# Mutating a nanobody against a Clostridia HEAT repeat protein

The target is a HEAT repeat domain-containing protein from Clostridia, possibly a single domain of it, and the binder is a 114-residue nanobody.

Target sequence: MEREELLEKLRKKDPAESYAAQVYEEHILLTDLLDILETEKTAAKYMAEKIVRYISEDRPQLLYPCFDRLFALLDSDNAFIRLGVILSVPNLLELDSQTERKWENCAGRYLRLLDTDDIAVFGNVVQSVPRILKAYPEAADTVLPRLLETDSHNFYRKQELSPECRNVAVGHVIDCFSVLLCLPGYQEKMIAFAERNRDNERKQVR

Starting design: QVQLQESGGGLVQAGGSLRLSCAASGSISSSDLVGWYRQAPGKQREFVAISVARYIKYAGSVKGRFTISRDNAKNTVYLQMNSLEPEDTAVYYCNVVTPDGSYWGQGTQVTVSA

All structures and binding effects here are computed, and none is measured. Numbering runs sequentially along each chain, with no antibody scheme.

In the starting design, CDR1 uses Ser31 to hydrogen bond to target His27 and Leu33 to cover target Gln61 and Leu95. In CDR2, Ile50, Val52, Ala53 and Tyr55 spread across target His27, Leu62, Tyr64, Pro65 and Thr99, while Tyr55 and Lys57 reach target Glu100. Framework Tyr37 and Phe47 rest against the target loop at Thr99. CDR3 sets Val97 against target Gln61 and Pro99 against target Arg59.

Each trial mutates the incumbent, the best design so far, and is compared with it.

## Trial 1: Ile50Phe/Ala53Met

Ile50Phe/Ala53Met gives a large predicted loss. Binder Ile50 lies against target Tyr64 and Thr99, and Ala53 against target His27, but the variant has no reliable placement. Both side chains grow, so crowding is plausible, though neither mutation is isolated. The starting design stays.

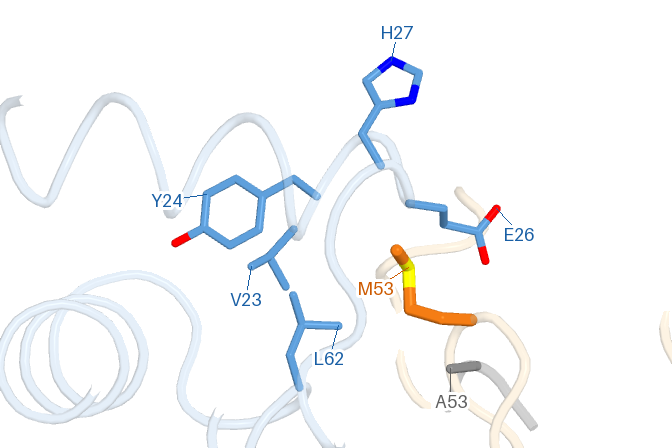
Ala53Met near target Glu26, His27 and Leu62, with the old side chain gray, the new one orange and target residues blue. These views use one predicted model apiece and draw its polar contacts as dashes; the text follows the consensus of the predictions, so the two can differ.

## Trial 2: Ile50Val/Tyr55Ala

With Ile50Val/Tyr55Ala, the modelled interaction gets much weaker, and its geometry becomes uncertain. Valine shortens the side chain facing target Tyr64 and Thr99. Alanine removes both the ring that covers target Pro65 and the hydroxyl available to target Glu100. The second change looks more drastic, but either could be responsible, and both are dropped.

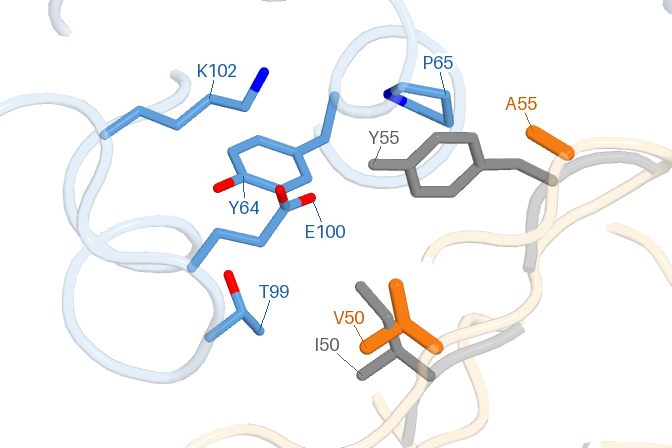
Tyr55Ala and Ile50Val with target Tyr64, Pro65, Thr99, Glu100 and Lys102.

## Trial 3: Asp32Asn/Leu33His

Asp32Asn/Leu33His brings a steep predicted loss, with no dependable bound structure. Binder Asp32 only grazes target Gln61, whereas Leu33 sits against both Gln61 and Leu95. A polar ring may suit that partly hydrophobic patch poorly, although the lost charge at 32 could also matter. The incumbent is unchanged.

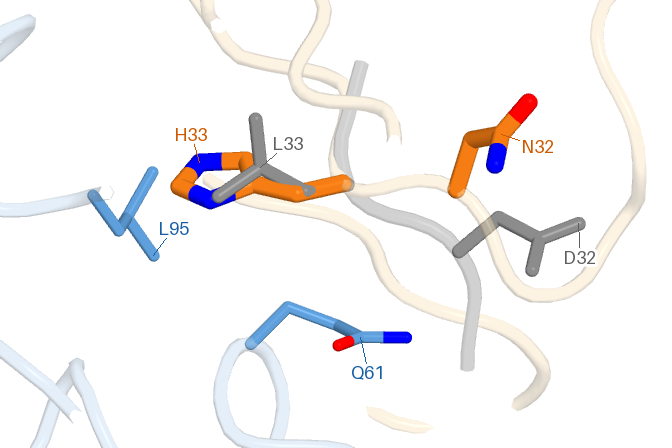
Leu33His and Asp32Asn beside target Gln61 and Leu95.

## Trial 4: Ser30Asn/Lys57His

Ser30Asn/Lys57His weakens the modelled interaction sharply and is discarded. Binder Ser30 brushes target His27, and Lys57 lies along target Glu100. Histidine replaces a flexible chain with a rigid ring, which might fit badly there. The variant cannot be placed with confidence, so the cause stays open.

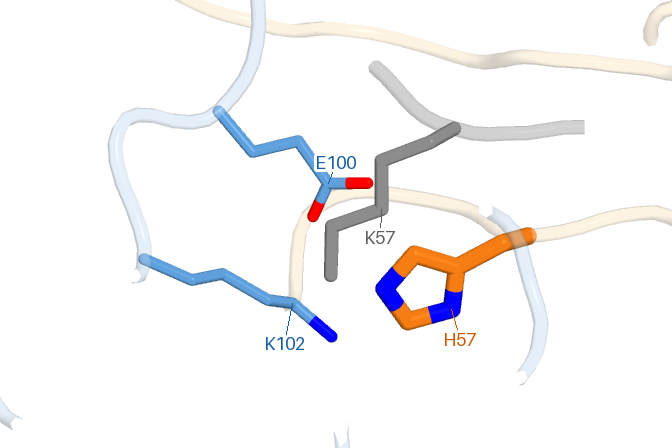
Lys57His near target Glu100 and Lys102.

## Trial 5: Ser30Leu/Val52Gln

For Ser30Leu/Val52Gln, the result is a large predicted loss. Binder Ser30 is peripheral, but Val52 nestles against target Leu62 and Pro65, both nonpolar. Glutamine would bring an amide to a surface with little to offer it, a possible reason why no clear binding mode emerges. Leu30 may contribute too, and neither is kept.

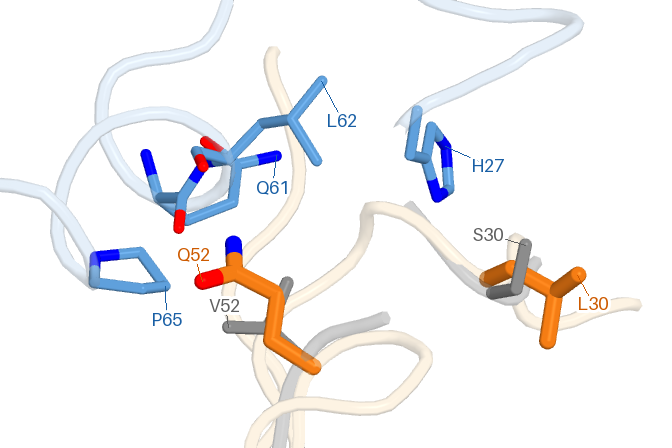
Val52Gln and Ser30Leu, laid onto the earlier design's pose, with target His27, Gln61, Leu62 and Pro65.

## Trial 6: Val52His/Pro99Val

The modelled interaction gets far weaker with Val52His/Pro99Val, leaving the complex poorly defined. Again a larger, more polar residue faces target Leu62 and Pro65. Meanwhile, CDR3 loses the proline that touches target Arg59 and restricts the loop's backbone. Either change could disturb the fit, and the starting design remains the incumbent.

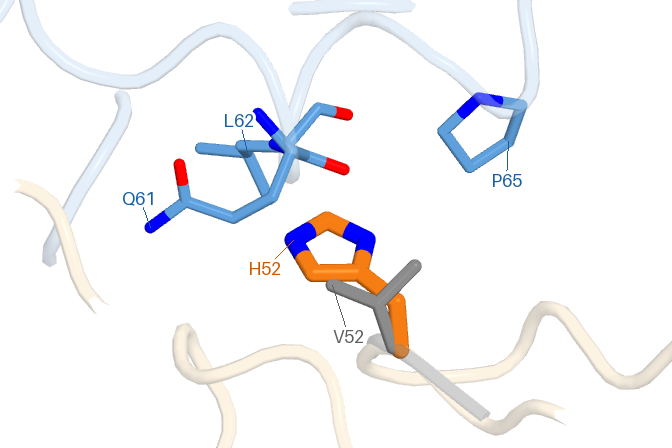
Val52His, laid onto the earlier design's pose, with target Gln61, Leu62 and Pro65.

## Trial 7: Arg54Gly/Thr98Ser

Arg54Gly/Thr98Ser yields a predicted gain. Binder position 54 has no lasting target contact as arginine or glycine, and position 98 only skims target Gln61 as threonine or serine. The contacts therefore do not explain the result, although glycine might ease the CDR2 turn. Both mutations enter the new incumbent.

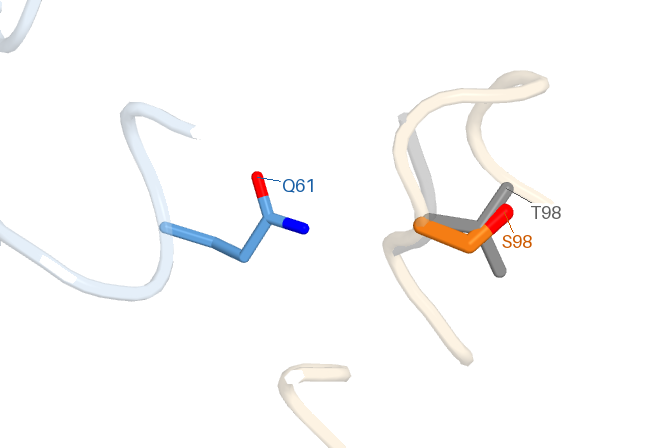
Thr98Ser next to target Gln61.

## Trial 8: Asp100Asn

Asp100Asn alone causes a large predicted loss. Binder Asp100 makes no persistent target contact, yet the variant has no trustworthy placement, so the contacts offer no explanation. Since asparagine keeps the size and removes the charge, an effect on CDR3 shape or longer-range electrostatics is conceivable. The aspartate stays.

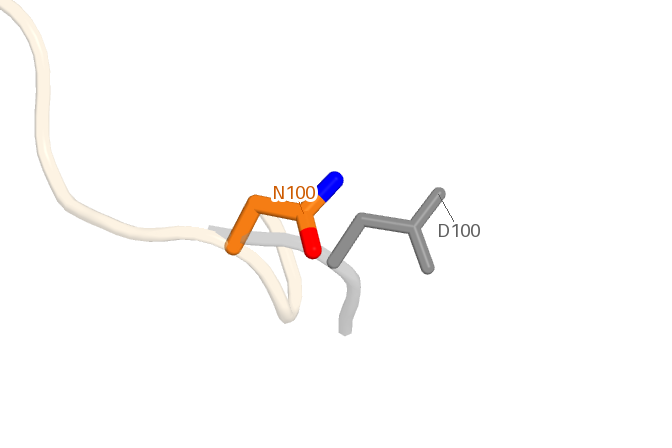
Asp100Asn, with no target residue close enough to be drawn.

## Trial 9: Ser31Leu/Leu33Ser

Ser31Leu/Leu33Ser makes the modelled interaction much weaker. Leucine at 31 cannot form the serine hydroxyl's hydrogen bond to target His27, and serine at 33 offers little surface to target Gln61 and Leu95. Two CDR1 contacts are thus altered together, and no convincing complex forms. The incumbent holds.

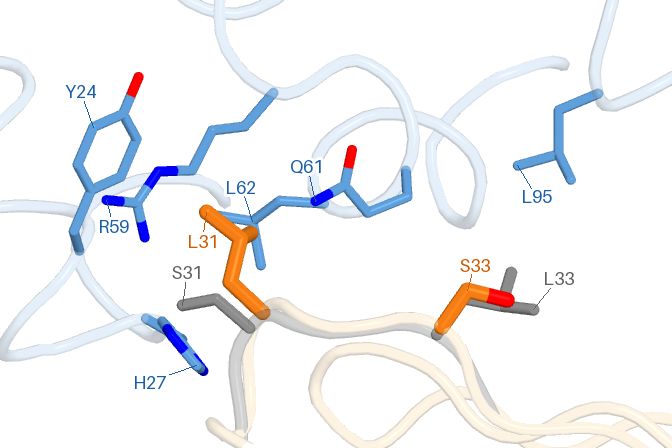
Ser31Leu and Leu33Ser, laid onto the earlier design's pose, with target residues including His27, Gln61 and Leu95.

## Trial 10: Ile50Ala/Pro99Arg

A heavy predicted loss follows Ile50Ala/Pro99Arg, and the binder's position becomes unclear. Alanine cuts away most of the side chain that meets target Thr99 in the incumbent. Arginine at binder position 99 would put a positive charge near target Arg59, where proline makes a neutral contact. Lost packing and repulsion are both candidates, and the pair is set aside.

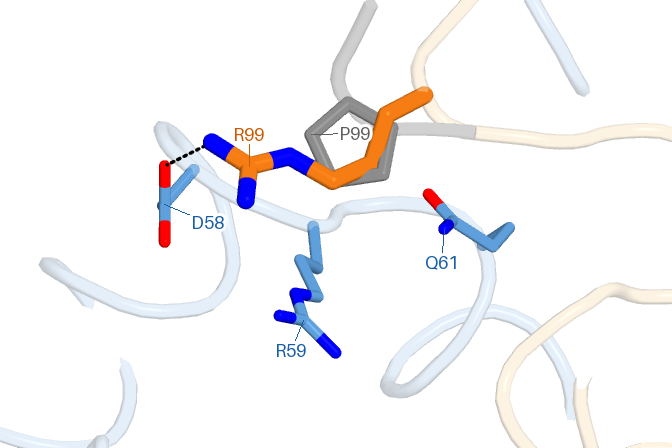
Pro99Arg near target Asp58, Arg59 and Gln61.

## Trial 11: Leu33Lys

Leu33Lys produces a large predicted loss and is not kept. A charged chain replaces the leucine against target Gln61 and Leu95, and the variant finds no well-supported orientation. This trial isolates position 33. Together with the histidine and serine variants, it suggests that the patch favors a hydrophobic partner.

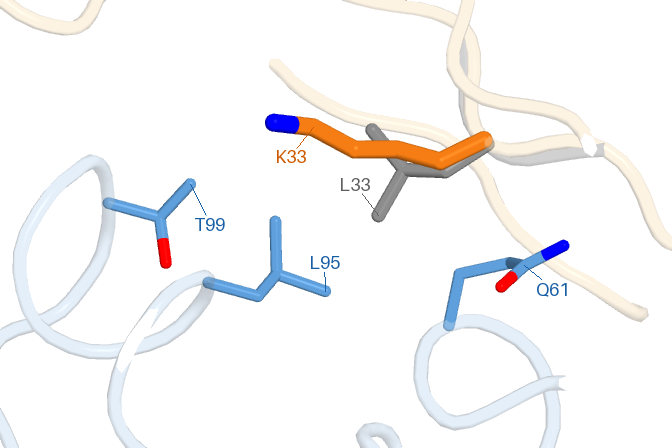
Leu33Lys, laid onto the earlier design's pose, with target Gln61, Leu95 and Thr99.

## Trial 12: Ala53Tyr

With Ala53Tyr, the modelled interaction gets weaker. The tyrosine retains alanine's contact with target His27, reaches target Leu62 and Pro65, and hydrogen bonds to the Leu62 backbone. Elsewhere, however, binder Ser31 loses its hydrogen bond to His27 and Val97 leaves target Gln61. The ring may gain its local contacts by shifting the rest of the binder. Ala53 is retained.

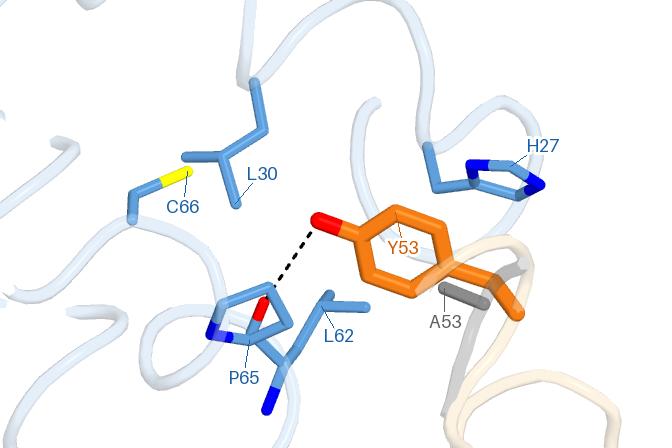
Ala53Tyr among target His27, Leu30, Leu62, Pro65 and Cys66.

## Trial 13: Ser31Gly/Ile50Thr

Ser31Gly/Ile50Thr leads to a severe predicted loss, with no credible docked arrangement. Glycine removes the hydroxyl that engages target His27, while threonine makes the contact with target Thr99 smaller and more polar. Every variant that changes Ile50 has fared badly, but always alongside another mutation. Neither change goes forward.

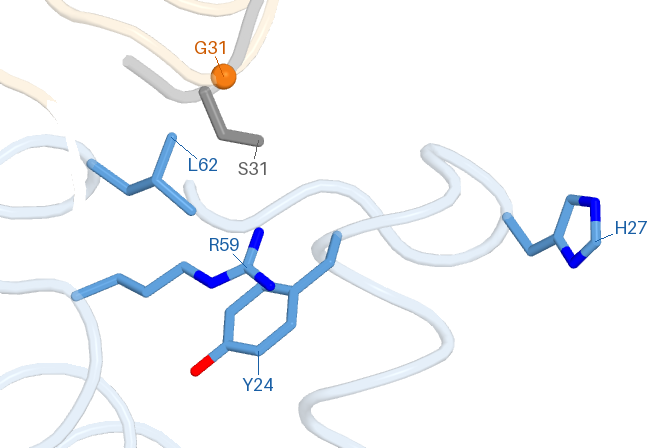
Ser31Gly with target Tyr24, His27, Arg59 and Leu62.

## Trial 14: Ser31Arg

Ser31Arg by itself leaves the modelled interaction far weaker. In place of a small hydrogen-bond partner for target His27, the binder carries a long cation near target Arg59. Repulsion is a reasonable guess, though the variant's placement is too uncertain to confirm it. Serine stays.

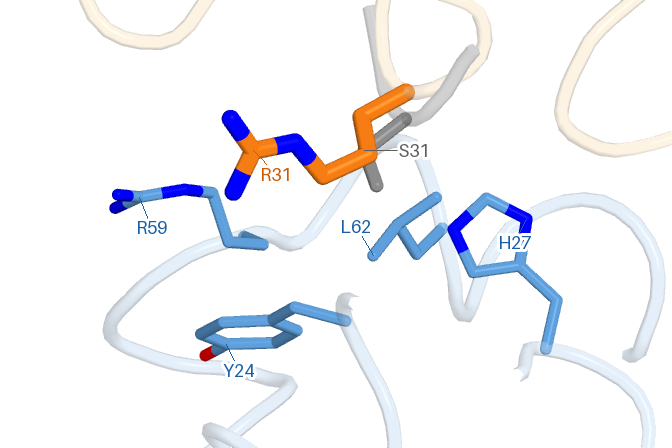
Ser31Arg with target Tyr24, His27, Arg59 and Leu62.

## Trial 15: Val97Lys/Ser98Leu

Val97Lys/Ser98Leu gives a predicted gain. Where binder Val97 meets target Gln61, Lys97 instead lies along target Leu95 and hydrogen bonds to target Gln98. Lysine seems suited to this spot, offering a hydrocarbon stem to the leucine and a polar tip to the amide.

Binder position 98 gives up its faint contact with Gln61, and Ser31 now rests against target His27 without hydrogen bonding to it. Lys97 makes the visible new bond, but an indirect contribution from Leu98 cannot be excluded. Both join the incumbent.

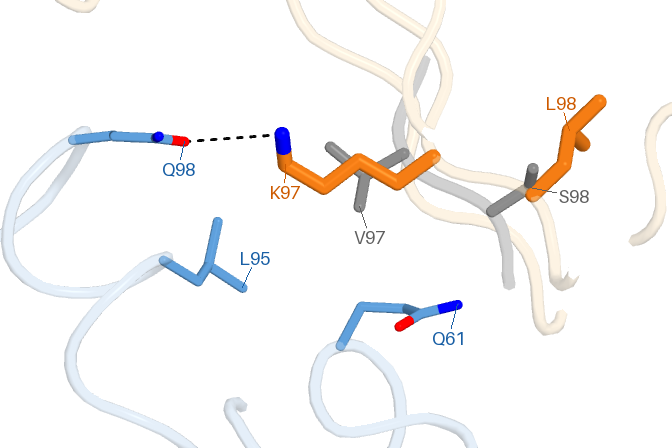
Val97Lys and Ser98Leu with target Gln61, Leu95 and Gln98.

## Trial 16: Ser31Met/Ala53His

Ser31Met/Ala53His leaves the modelled interaction about the same. In the incumbent, binder Ser31 touches target His27 and hydrogen bonds to target Arg59; Met31 instead contacts target Tyr24, Glu26 and Leu62. His53 exchanges alanine's contact with His27 for a hydrogen bond to Glu26. The new contacts appear to offset the old, so larger residues can be accommodated here, at least in this pairing. The incumbent is retained.

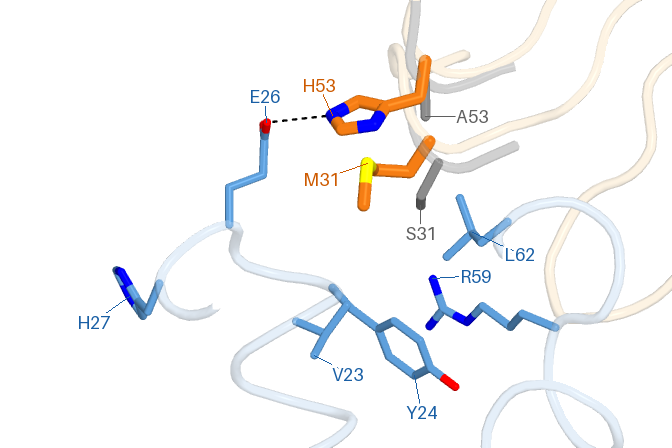
Ser31Met and Ala53His with target residues including Tyr24, Glu26, His27, Arg59 and Leu62.

## Trial 17: Lys57Ala

The modelled interaction gets stronger with Lys57Ala. Binder Lys57 forms a salt bridge with target Glu100 in the incumbent; alanine gives this up but still touches the glutamate. Binder Ser31 also loses contact with target His27. These contacts do not explain the gain. An exposed salt bridge can be worth little, and a small residue may let CDR2 settle more easily than lysine or the earlier histidine. Ala57 is carried forward.

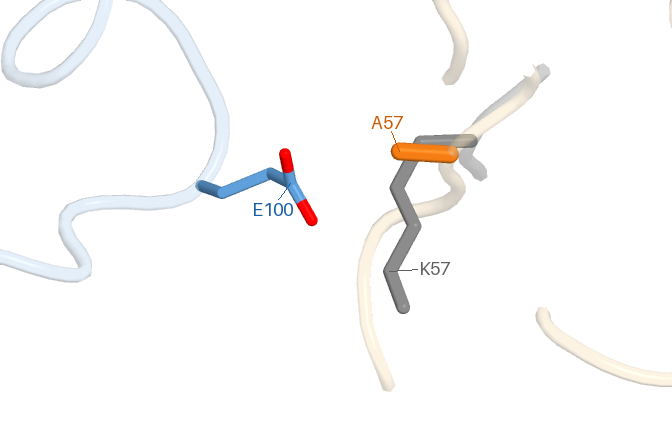
Lys57Ala beside target Glu100.

## The final design

The best design overall comes from trial 17 and differs from the start by Arg54Gly/Lys57Ala/Val97Lys/Thr98Leu. It shows a large predicted gain over the starting design, and its interface is modelled with confidence.

Final sequence: QVQLQESGGGLVQAGGSLRLSCAASGSISSSDLVGWYRQAPGKQREFVAISVAGYIAYAGSVKGRFTISRDNAKNTVYLQMNSLEPEDTAVYYCNVKLPDGSYWGQGTQVTVSA

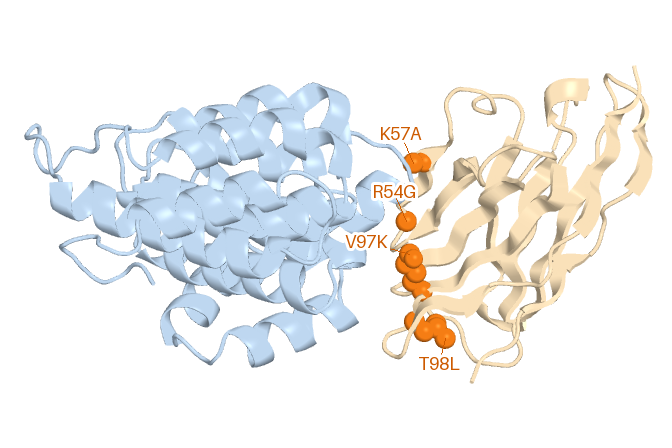
The whole final complex, with the target pale blue, the binder pale orange and side chains that differ from the start as orange spheres.

## What this target wants from a binder

The predictions favor a largely hydrophobic binder surface with a few well-placed hydrogen bonds. Leu33 covers target Gln61 and Leu95, Val52 meets target Gln61 and Pro65, and Phe47 and Ile50 rest on target Thr99. Tyr55 lies against target Tyr64 and Pro65 while hydrogen bonding to target Glu100 and Lys102. The case for keeping Leu33 is the most direct, since Ile50, Val52 and Tyr55 change only in paired mutations and Phe47 is untested.

Around this core, the predictions favor alanine at 57 beside target Glu100 and, with Leu98 alongside, lysine at 97 to reach target Gln98. Ser31 and Ala53 suffice against target Leu62 and His27, though methionine and histidine together do about as well. Gly54 comes with a predicted gain whose cause is unresolved.

The predictions argue against polar or charged residues at binder position 33, arginine at 31, tyrosine at 53 and asparagine in place of Asp100. More tentatively, they disfavor larger polar residues at 52 and replacing Ile50, Tyr55 or Pro99. Extra contacts, even a salt bridge, do not by themselves make the modelled interaction stronger.